# Reading the interface between a minibinder and a Pseudomonas exonuclease

The starting design is an 87-residue minibinder that rests a sheet and a helix against a Pseudomonas 3'-5' exonuclease, possibly just one domain of it.

Target sequence: MNIEAKLLHLQAIQNLLAPYRYLYCVDLEATCDEVGESESPRQLAVVPAQMETIEIGLVVIDLETLEIVDEFQRFVRPQINPILTDFCKKLTSVQQTDVDSAGTYVEVGEELGAFLAQYPNAAWASWGNYDARQLKQDAGF

Starting binder: EEKEEEGELYIFLPGDMYLLIRMRIKRDGDRRKRRLSVRLFDDDGDSFHDEFEFDDEDEVNPLIQFLFRITDAFDQRFGRRFPFFFR

A model of the two together, with the target as the first chain:
């Protein structure tokens, strides 16, 4: 691939990002259980369709300075399966006491909305295709 | 022994488009090479895919530097709990 084609692609990226002042970088943790090695699927504490967010991590990057300028971190109390499996605790490092004292997803989402109002003109980013898209949808952005 | 580290960052854009940014760091003795892969996806599939590879001493285009700093900031803040998604 020649350098001229790469420069055109870099310009296209710059144009797509130019409207934004901030970037919301999201990392979520969710309830889970080990699939395929434990008891029968009916006996799993959490099936994939019942996964619930238990921690929201978000940093705000100022795209003009390229610095992290703020962060939001909250645990979230799951409603469908409020007791974390041992697998989930090991994978995520989230403890039962962290979620027991936390607000619900709706309550934390309202806090997040108020927090993000300080940083308009933002694009969303995440590790993996799901996290930012899910949070944006759930918070009404 | 360290061999290779990598991470994936999705930036979501209007019209169901997204940028996929992957950074790989390979260490071999005293040498470190960073490889940045950028893909733009739109509703028709991949719009483009570019890869850029640099030694620590290489001068890089400002937009490439911008993308590196975003991925580095994300990894530094979140990488201790989840050091690169599914690695």
């Amino acid at each position: 691939m020649n350098i001229e084609a790469k420069l055109l692609h870099l310009q296209a990226i710059q144009n797509l990002l130019a409207p934004y002042r901030y970037l919301y970088c999201v990392d979520l943790e969710a309830t889970c259980d080990e699939v395929g090695e434990s008891e029968s699927p009916r006996q799993l504490a959490v099936v994939p369709a019942q996964m619930e967010t238990i921690e929201i991590g978000l940093v705000v990057i100022d795209l003009e300075t390229l610095e992290i300028v703020d962060e939001f971190q909250r645990f979230v109390r799951p409603q469908i399966n409020p007791i974390l499996t041992d697998f989930c605790k090991k994978l995520t490092s989230v403890q039962q006491t962290d979620v027991d004292s936390a607000g619900t997803y709706v309550e934390v989402g309202e806090e997040l909305g108020a927090f993000l109002a300080q940083y308009p003109n933002a694009a969303w980013a995440s590790w993996g295709n799901y996290d930012a898209r899910q949070l944006k949808q759930d918070a009404g952005f | 022994e360290e061999k290779e580290e990598e991470g994936e960052l999705y930036i979501f854009l209007p019209g169901d488009m997204y940028l996929l940014i992957r950074m790989r760091i390979k260490r071999d003795g005293d040498r470190r090479k960073r490889r940045l892969s950028v893909r733009l996806f739109d509703d028709d599939g991949d719009s483009f895919h570019d890869e850029f590879e640099f030694d620590d001493e290489d001068e890089v285009n400002p937009l490439i530097q911008f993308l590196f700093r975003i991925t580095d900031a994300f990894d530094q803040r979140f990488g201790r709990r989840f050091p690169f998604f599914f690695r």

The binder's first strand pairs, backbone to backbone, with target Trp124 and Ser126. Its other strands cover the target helix bearing His9, Ile13 and Leu16, while its own helix crosses the target sheet near Cys25, Val59 and Trp127. All structures and binding effects here are computed, not measured, and may be mistaken.

Each variant makes swaps in the current lead, the best binder so far.

## The target sheet and its edge

Variant 1 is p.Ser47Met + p.Phe74Leu. Binder Ser47 has no steady contact, while Phe74 lies against target Cys25, Val26, Ser126 and Trp127. Binding rises, per the model, and this becomes the current lead. Leu74 meets target Cys25, Ile61 and Trp127, and Met47 finds no partner. Leucine may fit this patch better, though neither swap is tested alone.

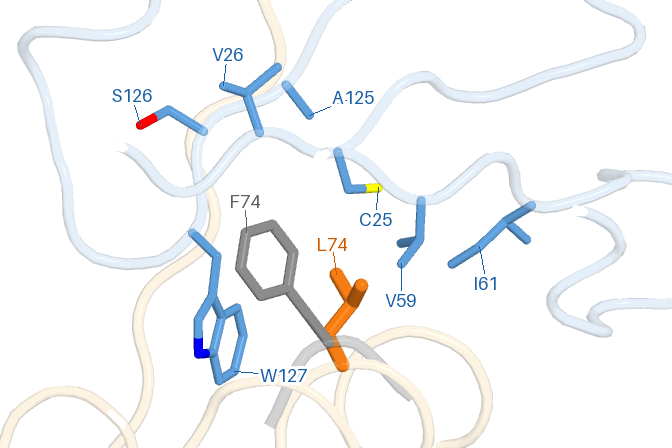
The p.Phe74Leu swap near target Cys25, Ile61 and Trp127, with the old side chain gray, the new one orange and target residues blue. These views use one predicted model apiece and draw its polar contacts as dashes; the description keeps to bonds found in a majority of the models.

Variant 2 is p.Glu8Leu + p.Leu13Phe + p.Tyr18Gln + p.Ala73Ile. Binder Glu8 pairs with the backbone of target Gly128, Leu13 touches target Leu16, Ala73 touches target Ile68, and Tyr18 has no partner. The prediction is an improvement, and all four carry forward. On the target, Leu8 adds packing against Gly128 and Asn129, Phe13 adds Leu17 and Tyr20, Ile73 adds Ile61, and Gln18 grazes Arg133. Broader nonpolar coverage is a plausible shared cause.

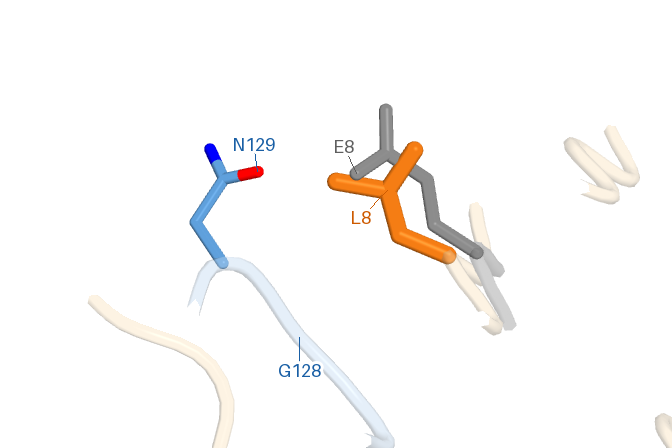
The p.Glu8Leu swap beside target Gly128 and Asn129.

Variant 3 is p.Tyr10Lys + p.Phe85Lys. Binder Tyr10 pairs with target Ser126, touches Gly128 and hydrogen-bonds to Asn129; binder Phe85 makes no lasting contact. Modelled binding moves neither up nor down, so the lead stays. Lys10 keeps both hydrogen-bond partners, suggesting that the ring is dispensable.

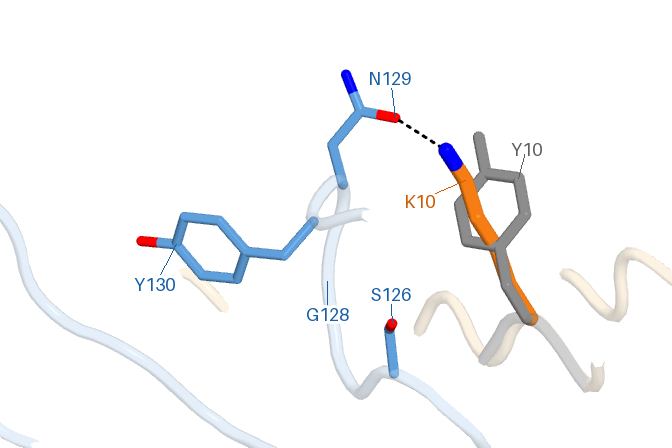
The p.Tyr10Lys swap beside target Ser126, Gly128 and Asn129.

Variant 4 is p.Gly45Lys + p.Phe66Lys. Binder Gly45 has no partner, and Phe66 rests on target Leu63 and Leu66. The computed outcome is flat, and neither swap is kept. Lys45 stays free, while Lys66 still reaches target Leu66, perhaps because lysine's carbon chain partly replaces the ring.

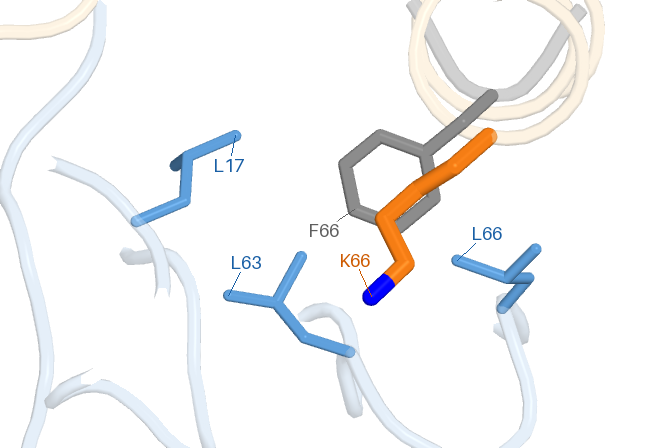
The p.Phe66Lys swap near target Leu17, Leu63 and Leu66.

## The target's first helix and the binder helix

Variant 5 is p.Phe48Gln + p.Arg69Lys. Binder Phe48 covers target His9, Ala12 and Ile13, and Arg69 leans on target Leu66. Predicted binding drops sharply, and the pair is discarded. Gln48 touches only target His9, bonding to its backbone, while Lys69 retains target Leu66. The likeliest cost is lost nonpolar cover, which a new hydrogen bond need not repay.

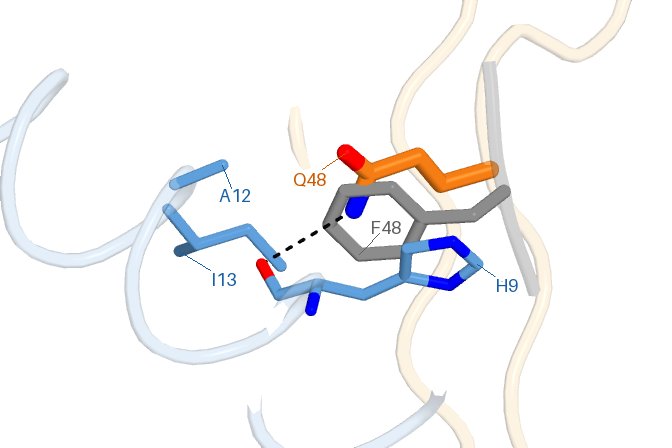
The p.Phe48Gln swap near target His9, Ala12 and Ile13.

Variant 6 is p.Tyr10Lys + p.Asn61His + p.Asp75Met + p.Phe85Lys. Binder Tyr10 and Phe85 start as in variant 3; Asn61 skims target Leu7 and Leu10, and Asp75 skims target Trp127. The model reports an improvement, making this the current lead. His61 now settles against target Leu10 and Met75 against target Trp127, while Lys10 bonds to the backbone of target Asn129. Since the two lysines were neutral by themselves, the gain probably involves His61, Met75 or both. Methionine generally suits an aromatic surface better than aspartate does.

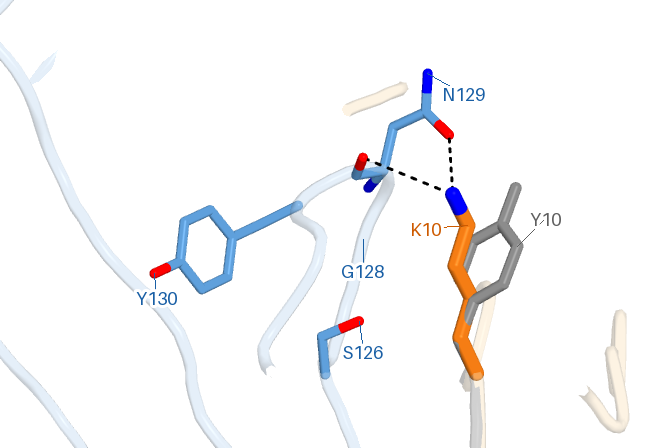
The p.Tyr10Lys swap with target Ser126, Asn129 and Tyr130.

Variant 7 is p.Glu51Asp + p.Phe52Gln + p.Leu63Ile + p.Ile73Lys. Binder Glu51 bonds through its backbone to target Lys6, and Phe52 touches target Lys6 and Leu10. Binder Leu63 meets target Leu10, Ile13 and Gln14, and Ile73 meets target Ile68. Modelled binding moves downward, so the lead stands. Lys73 gains a salt bridge to target Glu67, but Asp51 lets go, Gln52 shifts to target His9 and Ile63 loses target Ile13. Poorer packing along the target helix may outweigh the new charge pair.

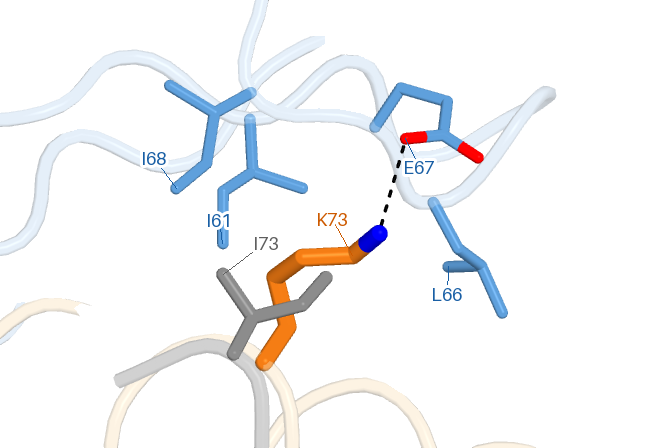
The p.Ile73Lys swap beside target Glu67 and Ile68.

Variant 8 is p.Phe13Asp + p.Leu19Asp + p.Phe66Met + p.Arg77Lys. Binder Phe13 covers target Leu16, Leu17 and Tyr20; Leu19 touches target Ile13; Phe66 touches target Leu17 and Leu66. Binder Arg77 lies on target Val59 and Ile68 and pairs with Glu71. The computed outcome is strongly negative, and nothing is kept. Asp13 loses contact, Asp19 trades its packing for a salt bridge to target Arg133, and Met66 and Lys77 retain some of their contacts. Placing carboxylates, which prefer water, beside a nonpolar helix face is probably the main penalty.

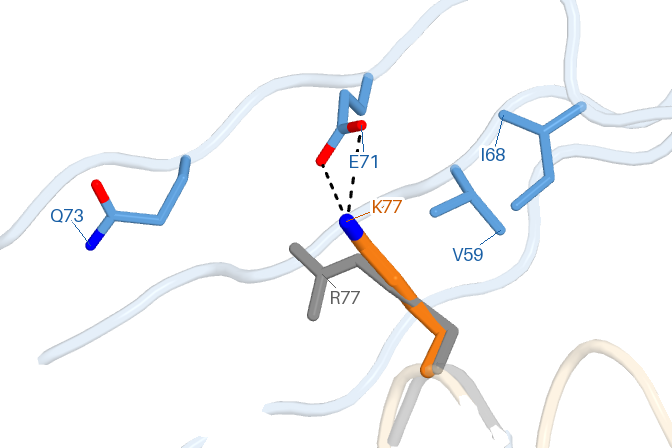
The p.Arg77Lys swap near target Val59, Ile68 and Glu71.

Variant 9 is p.Leu9Lys + p.Leu19Ile + p.Leu40Asn + p.Lys85Ser. The three binder leucines touch target Trp127, Ile13 and Leu16 respectively, and Lys85 has no partner. Binding falls steeply, per the model, and the lead is unchanged. Lys9 still meets target Trp127, Ile19 adds target Leu16, and Asn40 hardly reaches that leucine. A partly buried charge at binder position 9, lost packing at 40, or both could be responsible.

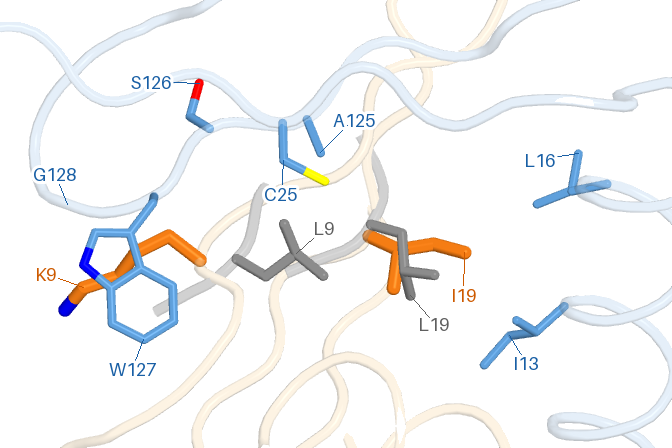
The p.Leu9Lys + p.Leu19Ile swaps with target Ile13, Leu16 and Trp127.

## Binder loops and the polar rim

Variant 10 is p.Gly15Glu + p.Phe86Leu, at two binder loop positions without steady target contact. The prediction is a neutral change, and it is not adopted. Neither new residue engages the target, which probably explains the indifference.

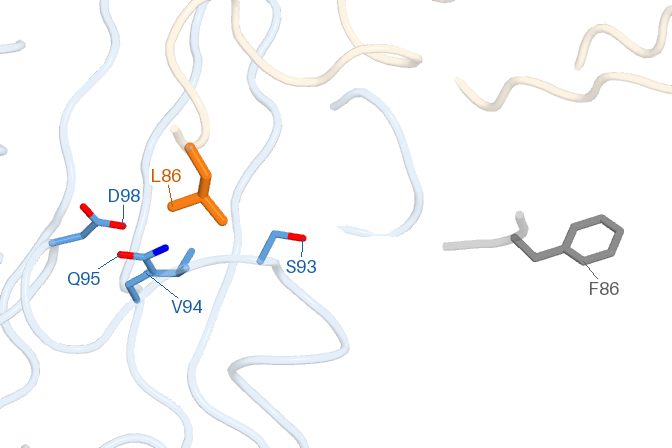
The p.Phe86Leu swap near target Ser93, Val94 and Gln95, with the old binder overlaid on the new pose.

Variant 11 is p.Lys10Arg + p.Phe12Tyr + p.Arg81Tyr + p.Arg87Asn. Binder Lys10 bonds to target Ser126 and Asn129; Phe12 pairs with target Trp124 and touches Ala125 and Asp131 through Arg133. Binder Arg81 forms a salt bridge with target Glu55, and Arg87 is free. Modelled binding moves neither way, leaving the lead in place. Tyr12 adds hydrogen bonds to target Ser126, Tyr130 and Ala132, but Arg10 loses target Asn129 and Tyr81 loses the bridge. These changes may cancel, or each may matter little.

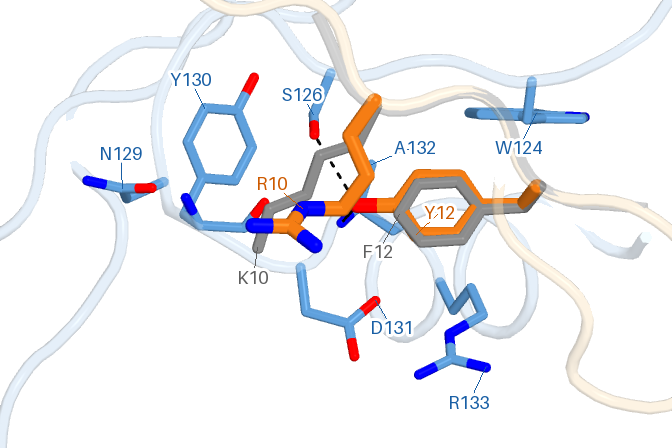
The p.Phe12Tyr + p.Lys10Arg swaps near target Trp124, Ser126 and Asn129.

Variant 12 is p.Thr71Glu + p.Arg77Lys. Binder Thr71 brushes target Trp127, and Arg77 meets target Val59, Ile68 and Glu71. The computed result is flat, so the lead remains. The binder's new glutamate stays peripheral, and Lys77 preserves the salt bridge to target Glu71. Either positive residue seems adequate, so this swap is unlikely to explain variant 8.

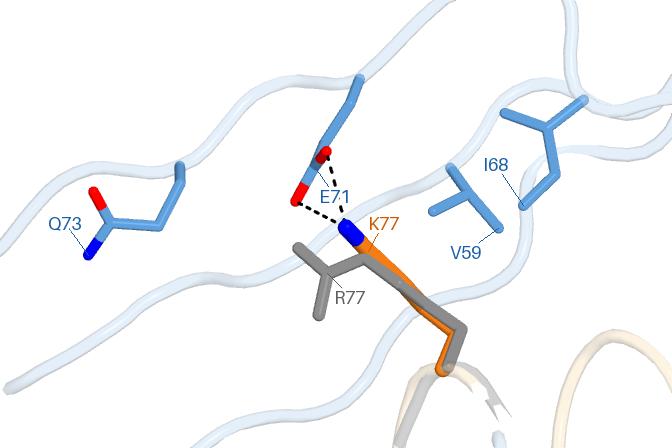
The p.Arg77Lys swap with target Val59, Glu71 and Gln73.

## Nonpolar packing and the paired strand

Variant 13 is p.Ile11Val + p.Gln18Arg + p.Leu19Ile + p.Phe52Leu. Binder Ile11 touches target Leu17, Leu23 and Ala125; Gln18 grazes target Arg133; Leu19 meets target Ile13; Phe52 meets target Lys6 and Leu10. Predicted binding holds steady, and the swaps are dropped. Val11 keeps only target Ala125 and Leu52 only target Lys6, Ile19 adds target Leu16, and Arg18 sits near the like-charged target Arg133. Staying nonpolar at the packing positions may soften the losses.

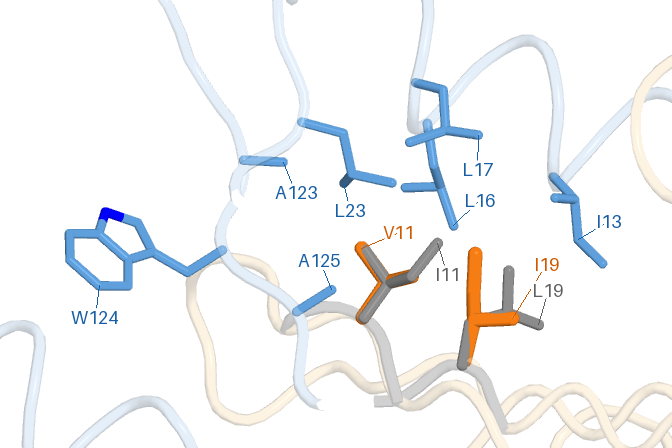
The p.Ile11Val + p.Leu19Ile swaps near target Ile13, Leu16 and Ala125.

Variant 14 is p.Met17Phe + p.Phe48Arg + p.Phe78Ser + p.Phe82Trp. Binder Met17 touches target Leu16, and Phe48 covers target His9 and Ile13. Binder Phe78 spans target Cys25, Asp27, Gly57, Val59 and Trp127, while Phe82 skims target Glu29, Thr92 and Ser93. The model gives a large setback, and the lead stands. The pose shifts, Ser78 only grazes target Trp127, and the other three lose steady contact. Removing rings at both 48 and 78 plausibly loosens two separate anchors.

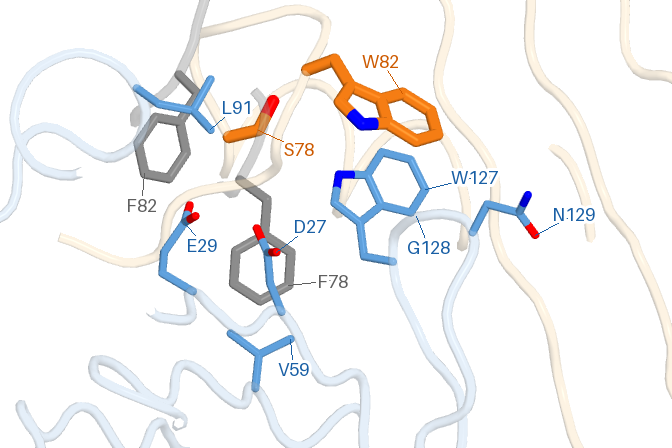
The p.Phe78Ser + p.Phe82Trp swaps with target Asp27, Glu29, Val59 and Trp127.

Variant 15 is p.Leu63Phe + p.Arg87Lys. Binder Leu63 rests on target Leu10, Ile13 and Gln14, and Arg87 has no partner. Modelled binding stays level with the current lead, which is retained. Phe63 adds target Leu17 just as binder Phe66 loses it, so packing may simply be redistributed. Lys87 only brushes target Leu91.

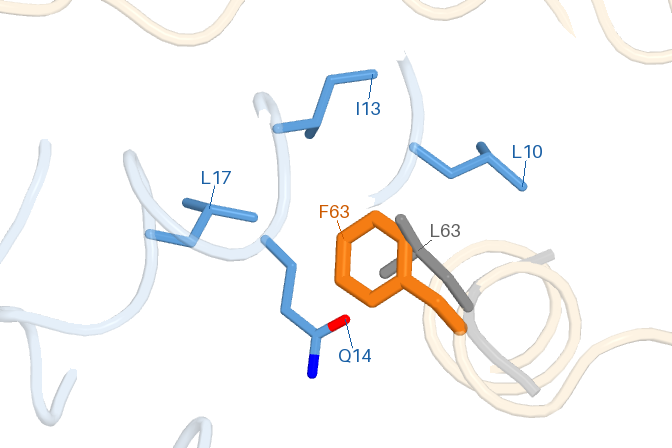
The p.Leu63Phe swap beside target Leu10, Ile13, Gln14 and Leu17.

Variant 16 is p.Lys10Glu + p.Phe13Ile + p.Met17Arg + p.Leu74Glu. Binder Lys10 bonds to target Ser126 and Asn129; Phe13 covers target Leu16, Leu17 and Tyr20; Met17 touches target Leu16; Leu74 meets target Cys25, Ile61 and Trp127. The computed outcome is strongly negative, and the set is discarded. Of their target partners, Glu10 keeps only Ser126, Ile13 only Leu16 and Glu74 only Trp127, while Arg17 scarcely makes contact. Charge in the nonpolar site of binder position 74 is a likely cost, alongside thinner helix coverage.

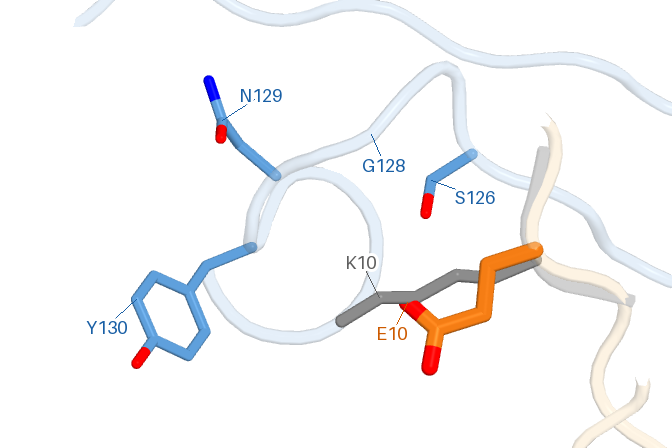
The p.Lys10Glu swap near target Ser126 and Asn129.

Variant 17 is p.Lys10Arg + p.Asp16Asn + p.Phe82Gln + p.Lys85Phe. Binder Lys10 bonds to target Ser126 and Asn129, Asp16 forms a salt bridge with target Arg133, Phe82 skims the target near Glu29, and Lys85 is free. Binding holds steady, per the model, as does the lead. Arg10 adds a bond to target Tyr130 but nears the positive Arg133. Asn16 loses the bridge, Gln82 disengages, and Phe85 finds target Cys32. That bridge appears dispensable here.

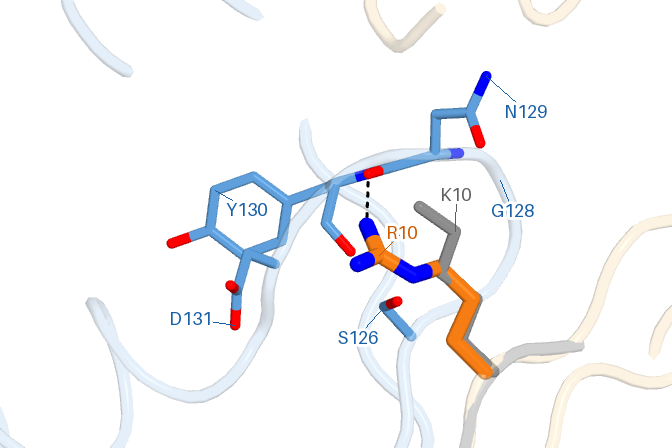
The p.Lys10Arg swap beside target Ser126, Asn129 and Tyr130.

Variant 18 is p.Leu8Val + p.Leu19Ile + p.Leu63Ile + p.Arg81Asp. Binder Leu8 pairs with and rests on target Gly128; Leu19 touches target Ile13; Leu63 meets target Leu10, Ile13 and Gln14; Arg81 bridges to target Glu55. The predicted change is neutral and is not kept. Val8 retains the backbone bond, Ile19 adds target Leu16, Ile63 loses target Ile13, and Asp81 loses the bridge. The tolerated isoleucines suggest that other swaps drive the losses in variants 7 and 9.

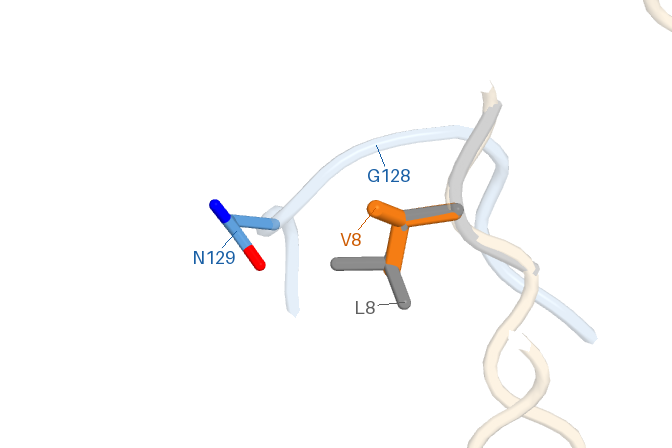
The p.Leu8Val swap beside target Gly128 and Asn129.

## The whole interface

The best design is variant 6, predicted to bind far better than the start, with a confidently modelled interface. It carries p.Glu8Leu + p.Tyr10Lys + p.Leu13Phe + p.Tyr18Gln + p.Ser47Met + p.Asn61His + p.Ala73Ile + p.Phe74Leu + p.Asp75Met + p.Phe85Lys.

Final binder: EEKEEEGLLKIFFPGDMQLLIRMRIKRDGDRRKRRLSVRLFDDDGDMFHDEFEFDDEDEVHPLIQFLFRITDILMQRFGRRFPFKFR

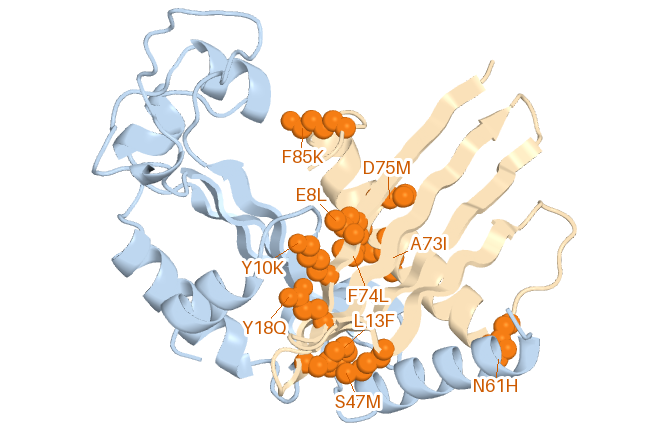
The final complex, with the target pale blue, the binder pale orange and side chains that differ from the start as orange spheres.

Because the swaps come in groups, single-position preferences are inferences. The predictions favor a binder strand whose backbone at positions 8, 10 and 12 pairs with target Gly128, Ser126 and Trp124, with some freedom in those side chains.

They also favor nonpolar cover on two surfaces. Against the target helix, that means aromatic rings at binder 13 and 48, aliphatic residues at 19 and 40, and hydrophobic ones at 52 and 63, with histidine at 61. Against the target sheet, it means binder Leu9, Ile73, Leu74, Met75 and Phe78, with arginine or lysine at 77 facing target Glu71.

The salt bridges from binder 16 and 81 appear optional, and positions 85 to 87 are tolerant. What the predictions disfavor is replacing the central nonpolar residues with polar or charged ones, even when the exchange brings a new hydrogen bond or salt bridge.